Editing a minibinder against a Pseudomonas DUF2732 protein

The target is a DUF2732 domain-containing protein from an unclassified Pseudomonas, possibly just one domain of it.

Target sequence: MNQARRKVLAIAKANRQYIDRTEEHARAYAEALYDVAAITETERLTLLDDAREGSEARVREFKVAEQS

Starting minibinder: NLSDEDEDIIDEIADEIAEELIDEELDFEEYLEKIVDILSKKYPKYKDKLKKMAQKIYDKYGGVFFKVDSKEERRFDINLVIKMLLLVVFANQ

The predicted pose of the binder on its target:
């Protein structure tokens, strides 16, 4: 679980070119944890939702900076 | 269940194996085969489960991972794949 959370949090720090890959890494690790029954379905869905939200927020940060 | 300590150990092992493999410029299937071979020798009890997880990784991410030009990006993909496979070992102990 801690590593899954760390990978989601890393999205917020990703350089623009790595946002999508960093999100995909967080998603892949969460799915693997679920596949080995290390997390519940609710935990998997929360991690996937948080990864998507983090990615979108990071993209918005770059869009705001570009418009300044 | 996986402890926080187990995940830290997984990170250390994955880093070590990724350093061993990064200088070889292989495709995804070749990296995956080498990783499975290394892990199966280290954890022979889990050989069949490692192969099953590797097949899932190949089927799901074969068009995604290792489609990159930089060594740094390739290293991140290798490291992730190793960690995903090590979950098979540490989650079933």
């Amino acid at each position: 679980m801690n590593q899954a959370r760390r990978k989601v949090l890393a999205i917020a720090k990703a350089n623009r070119q790595y946002i999508d890959r960093t999100e995909e890494h967080a998603r892949a690790y969460a799915e693997a944890l679920y596949d080995v029954a290390a997390i519940t379905e609710t935990e998997r869905l929360t991690l996937l939702d948080d990864a998507r939200e983090g990615s979108e927020a990071r993209v918005r940060e770059f869009k705001v900076a570009e418009q300044s | 269940n996986l402890s926080d300590e187990d995940e830290d150990i997984i990170d250390e092992i994955a880093d070590e194996i990724a350093e061993e493999l990064i200088d070889e410029e292989l495709d995804f299937e070749e990296y995956l085969e080498k990783i499975v071979d290394i892990l199966s020798k280290k954890y022979p009890k889990y050989k069949d489960k490692l192969k099953k997880m590797a097949q899932k990784i190949y089927d799901k991410y074969g068009g995604v991972f290792f489609k990159v030009d930089s060594k740094e990006e390739r290293r991140f993909d290798i490291n992730l794949v190793i960690k995903m496979l090590l979950l098979v070992v540490f989650a079933n102990q």

All structures here are models, so every effect on binding is a prediction rather than a measurement.

1. The first edit is F76L, in binder helix 4, where Phe76 rests against the target's His25. The change is predicted to be beneficial, and this becomes the working design. Leu76 only grazes His25, but binder Glu7 and Lys83 gain hydrogen bonds to target Gln3. Removing the bulky ring may let the partners settle together more comfortably.

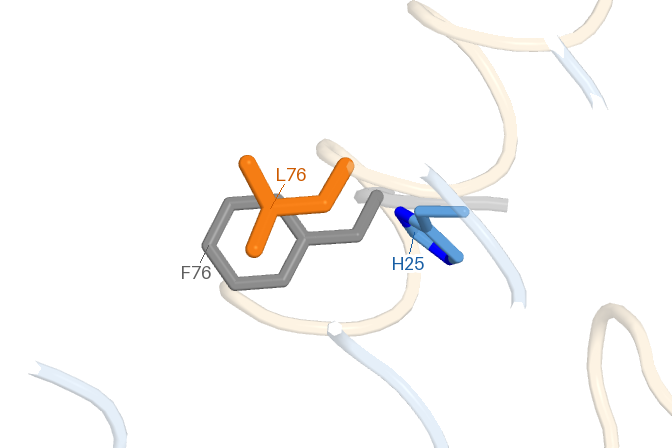
F76L beside target His25, with the old side chain in gray, the new one in orange and target residues in blue. Only one of the repeated predictions is pictured each time, with dashes for its possible hydrogen bonds; only those that persist from model to model count as bonds in the text.

2. E73D and L80K both fall in helix 4. Glu73 touches target Tyr18 and holds Arg21 through a salt bridge and a backbone hydrogen bond, while Leu80 lies against target Lys7, His25 and Tyr29. The modelled interaction gets much weaker, so the working design stays. No reliable binding arrangement emerges. Aspartate's shorter reach or a positive charge beside Lys7 could be responsible.

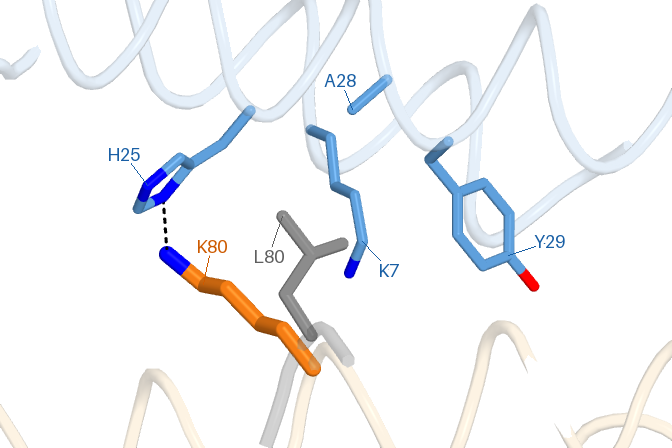
L80K with target Lys7, His25, Ala28 and Tyr29.

3. This step pairs E7S in helix 1 with F65L in a loop. Glu7 hydrogen-bonds to the backbone of target Met1 and Asn2 and also engages Gln3; Phe65 brushes target His25 and Ala28. The result is a far poorer predicted binder and is dropped. Ser7 barely reaches Gln3, Leu65 skims only His25, and binder Leu80 and Lys83 lose contacts. Either shortened side chain might loosen the fit.

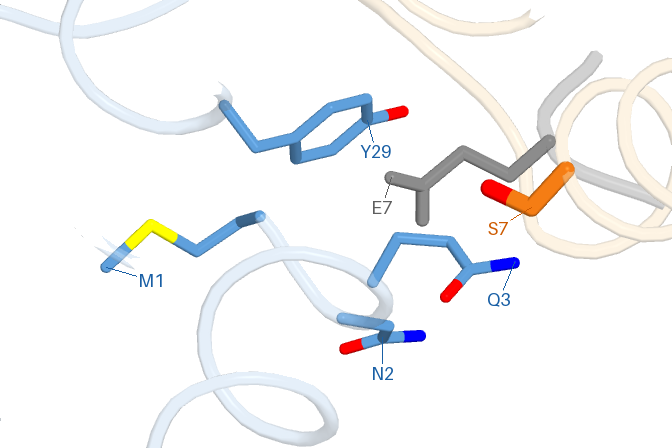
E7S with target Met1, Asn2, Gln3 and Tyr29.

4. K83Q replaces a helix 4 lysine that hydrogen-bonds to target Gln3 and sits near the like-charged target Lys7. It is expected to enhance affinity and joins the working design. Gln83 hydrogen-bonds to Lys7 and leans on target Tyr29, while binder Asp8 gains a salt bridge to target Arg6. The likely benefit is that a neutral amide turns charge repulsion into a favorable polar contact.

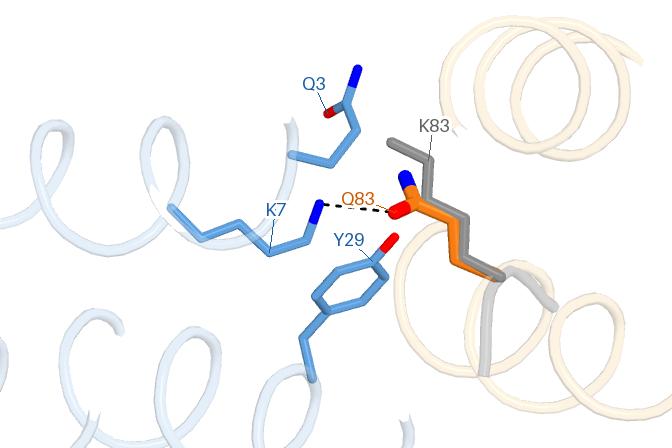
K83Q with target Gln3, Lys7 and Tyr29.

5. In helix 3, K60R changes a lysine that hardly touches target Glu31. The edit is predicted to be neutral and is not kept. Arg60 forms a salt bridge with target Asp35, but an ion pair at the edge may only repay the cost of shedding water.

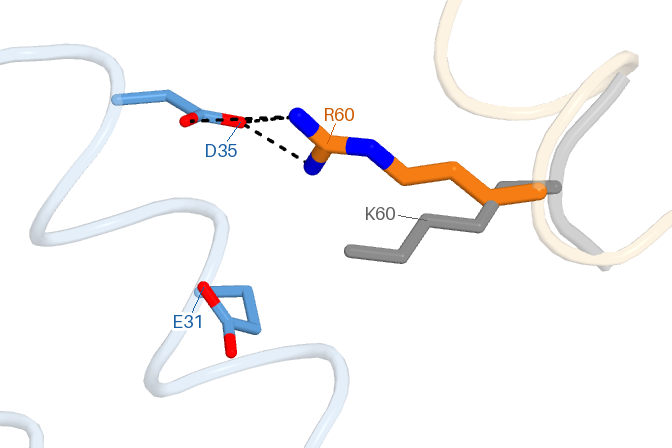
K60R with target Glu31 and Asp35.

6. E7P and D8Q alter neighbors in helix 1. Glu7 hydrogen-bonds to target Tyr29 and the Met1 and Asn2 backbone; Asp8 bonds to target Gln3 and pairs with Arg6. Together they are predicted to destabilize the complex severely, and neither is retained. Pro7 touches only Gln3, Gln8 has no lasting partner, and binder Leu2, Asp4 and Met53 lose packing. Proline may distort the helix, though the lost salt bridge could also contribute.

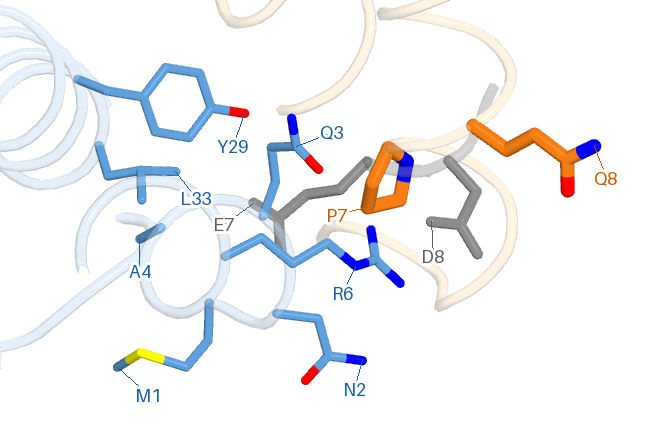
E7P and D8Q with target residues including Met1, Asn2, Gln3, Arg6 and Tyr29.

7. Near the end of helix 4, Ala91 nestles against target Val36, and the edit is A91K. Predicted affinity hardly moves, so alanine stays. Lys91 keeps Val36 and reaches target Ala38, suggesting there is room for a longer side chain but little reward.

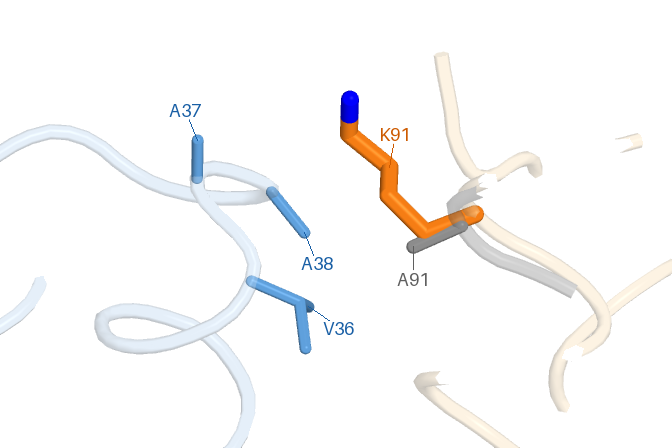
A91K with target Val36, Ala37 and Ala38.

8. K60E reverses the charge of the helix 3 lysine that grazes target Glu31. The modelled interaction is about as strong as before, and the working design is unchanged. Glu60 has no consistent target contact. With lysine, arginine and glutamate performing alike, charge here seems unimportant.

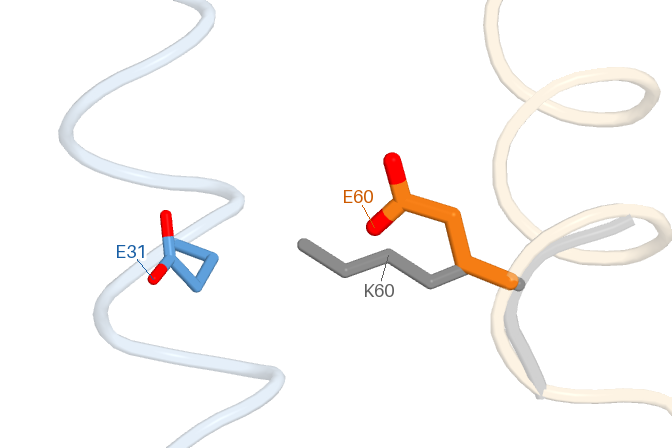
K60E with target Glu31.

9. Helix 4 receives L76T and L80Y. Leu76 skims target His25, and Leu80 fits against target Lys7, His25 and Tyr29. The pair is expected to reduce affinity and is set aside. Thr76 still skims His25, but both Tyr80 and binder Gln83 lose touch with Tyr29. The larger ring may fit badly, or threonine may weaken the helix.

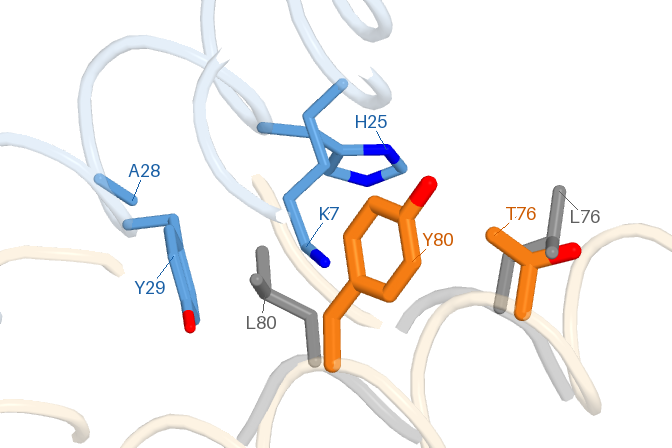
L80Y and L76T with target Lys7, His25, Ala28 and Tyr29.

10. L80I alone changes the helix 4 leucine that contacts target Lys7, His25 and Tyr29. It makes a comparable predicted binder, and leucine remains. Ile80 keeps those partners, although binder Val68, Glu73 and Leu87 each give up a contact. An aliphatic side chain of this size apparently suits the site with either branching pattern.

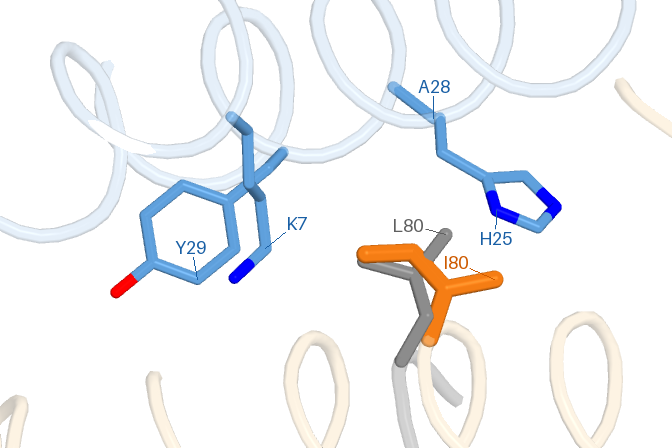
L80I with target Lys7, His25, Ala28 and Tyr29.

11. N1S changes the binder's first residue, which has no regular target partner, and L76K changes the helix 4 leucine grazing target His25. The combination is predicted to stabilize the complex, and both edits enter the working design. Ser1 remains out of contact and Lys76 only grazes His25. The contacts do not explain the gain or show which edit provides it.

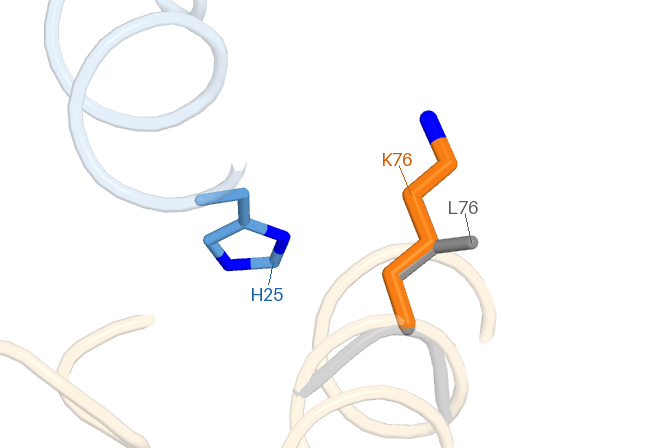
L76K with target His25.

12. V64L enlarges a loop valine lying against target Glu24. No real change in affinity is expected, and valine is retained. Leu64 touches the same glutamate, so the extra carbon probably finds nothing more to cover.

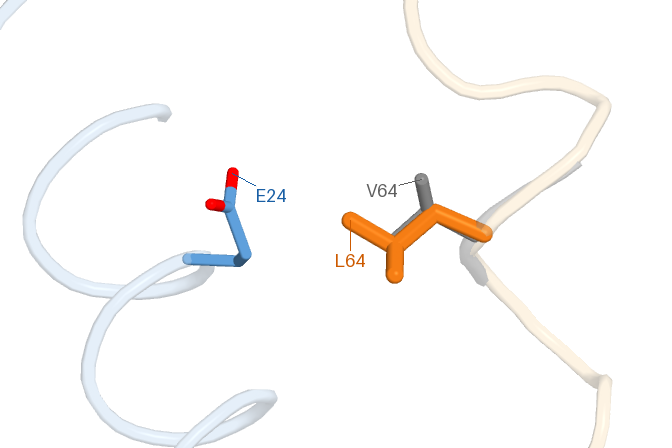
V64L with target Glu24.

13. E7L removes the helix 1 glutamate that hydrogen-bonds to target Tyr29 and the Met1 and Asn2 backbone. The effect is predicted to be neutral, leaving Glu7 in place. Leu7 loses those bonds and instead packs against target Gln3 and Leu33. Hydrophobic contact can apparently substitute for them, so their loss alone may not explain steps 3 and 6.

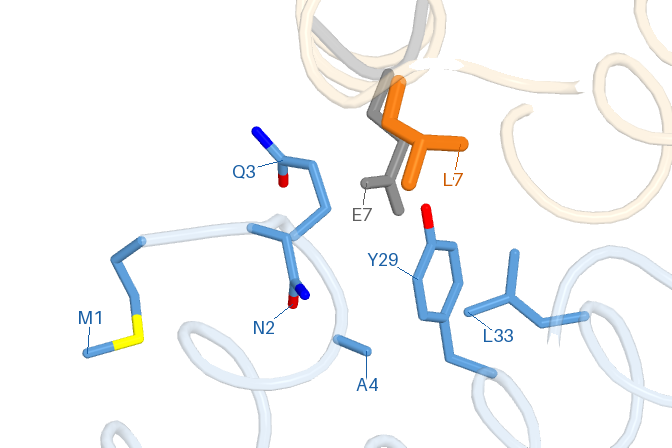
E7L with target residues including Met1, Asn2, Gln3, Tyr29 and Leu33.

14. Asp8 in helix 1 forms a salt bridge with target Arg6, and D8E lengthens it. The modelled interaction holds roughly level, and the edit is not adopted. Glu8 keeps the bridge, presumably because the flexible arginine accommodates either acid.

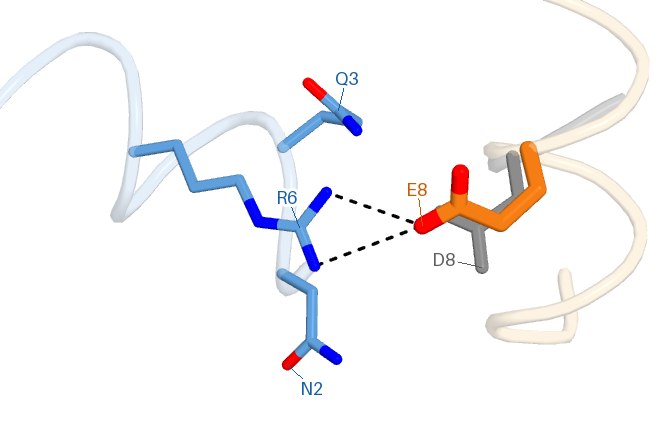
D8E with target Asn2, Gln3 and Arg6.

15. F65V and L80F come together. Loop residue Phe65 lightly touches target His25 and Ala28, while Leu80 in helix 4 meets target Lys7, His25 and Tyr29. A large drop in affinity is expected, and the working design stands. Val65 grazes only His25, and Phe80 trades Lys7 and Tyr29 for Ala28. As in step 9, a ring at 80 misses Tyr29. As in step 3, Phe65 is gone, and it may support the binder's own fold. Either could explain the drop.

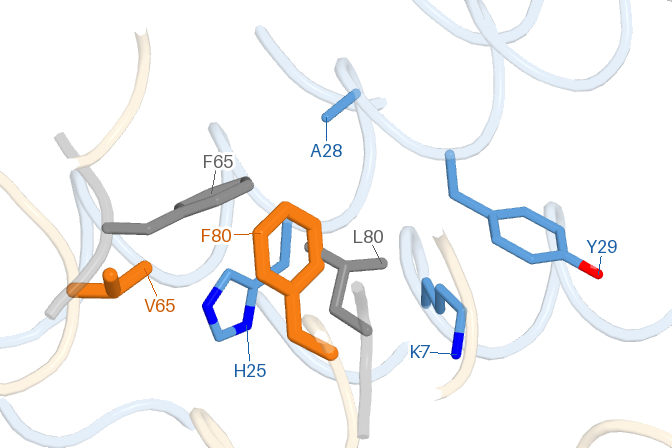
L80F and F65V with target Lys7, His25, Ala28 and Tyr29.

16. D11P places proline in helix 1, where Asp11 scarcely contacts target Gln3. Predicted binding is essentially unaffected, and aspartate stays. Pro11 packs against Gln3. Proline usually strains a helix, and the contacts do not show why it is tolerated here.

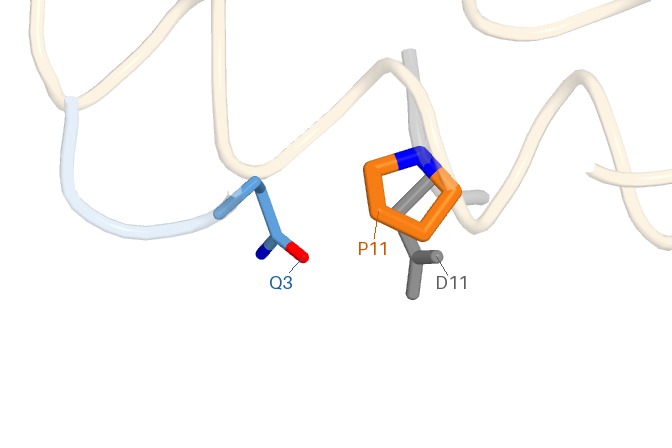
D11P with target Gln3.

17. D11E extends that same helix 1 aspartate at the fringe of target Gln3. This is an equivalent predicted binder and is not carried forward. Glu11 gains a hydrogen bond to Gln3, which may be worth little because water can satisfy both groups.

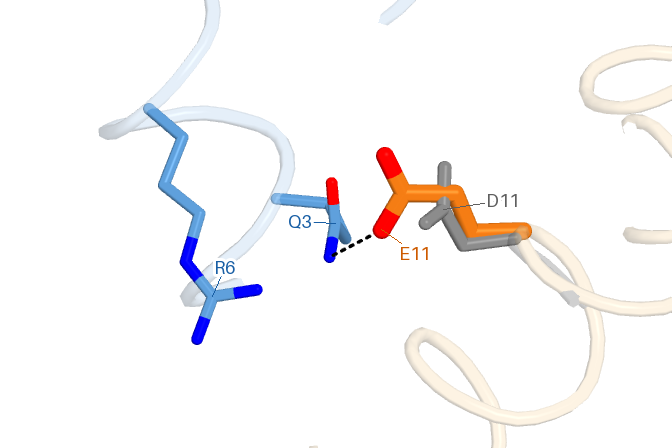
D11E with target Gln3 and Arg6.

18. Y61F removes the hydroxyl from a helix 3 tyrosine resting on target Ala28, and A91P replaces the helix 4 alanine against target Val36. The pair is predicted to be deleterious and is discarded. Phe61 keeps Ala28, but Pro91 loses Val36, and binder Met53 and Gln83 slip off target Ala32 and Tyr29. Proline may disturb the helix end, although the missing hydroxyl cannot be ruled out.

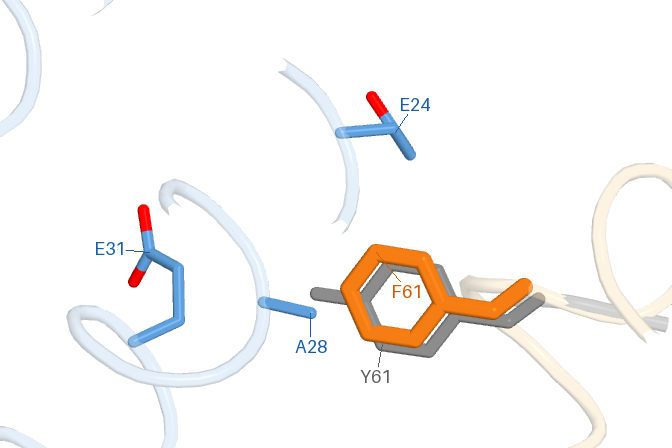
Y61F with target Glu24, Ala28 and Glu31.

19. V68T adds polarity to a loop valine that leans on target Arg21. The complex is predicted to be about equally stable, so valine stays. Thr68 barely meets Arg21, suggesting that this packing contributes little.

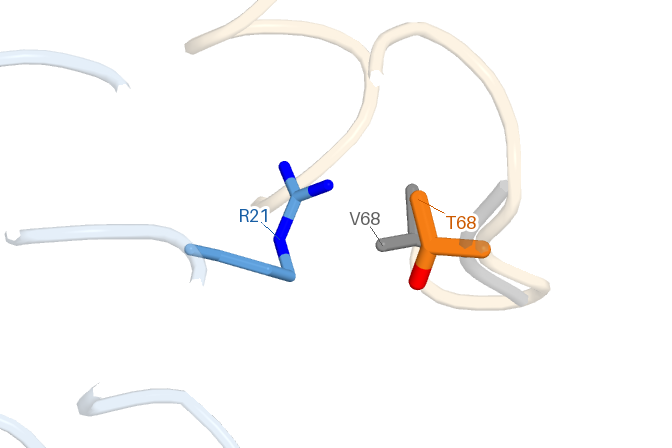
V68T with target Arg21.

The best design is the one from step 11. It carries N1S, F76K and K83Q relative to the start and is a far better predicted binder, with a confidently modelled interface.

Final minibinder: SLSDEDEDIIDEIADEIAEELIDEELDFEEYLEKIVDILSKKYPKYKDKLKKMAQKIYDKYGGVFFKVDSKEERRKDINLVIQMLLLVVFANQ

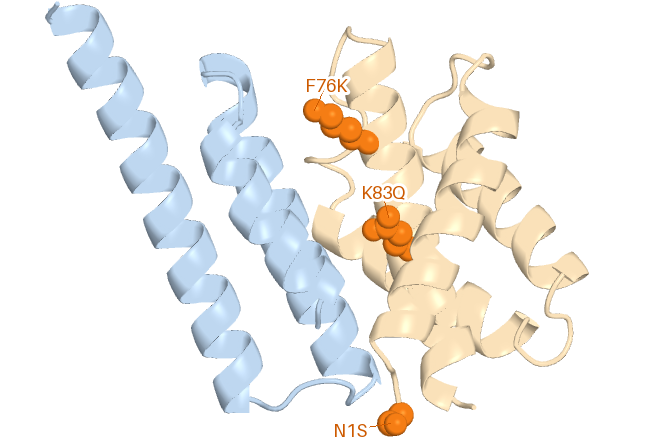
The final complex, with the target in pale blue, the binder in pale orange and side chains that differ from the start as orange spheres.

For this target, the predictions favor a binder helix that lays nonpolar side chains along the stretch from target His25 to Val36. Binder Leu80, Met84, Leu87 and Ala91 do this, supported by Met53 and Tyr61, although Met53, Met84 and Leu87 are never varied. Position 80 suits leucine or isoleucine. Position 83 favors neutral glutamine over lysine beside target Lys7, and position 76 does better without phenylalanine.

The models also place binder acids against target arginines: Glu73 and Asp77 at Arg21, and aspartate or glutamate at position 8 for Arg6. Position 7 accepts either hydrogen-bonding glutamate or hydrophobic leucine. Binder positions 11, 60, 64 and 68 tolerate the changes tried without a predicted gain.

The predictions argue for caution with lysine or aromatic rings at 80, serine or proline at 7, proline at 91, and smaller replacements for Phe65 or Glu73. The same goes for D8Q, Y61F and L76T. All of these appear only in paired edits, so their individual costs remain uncertain.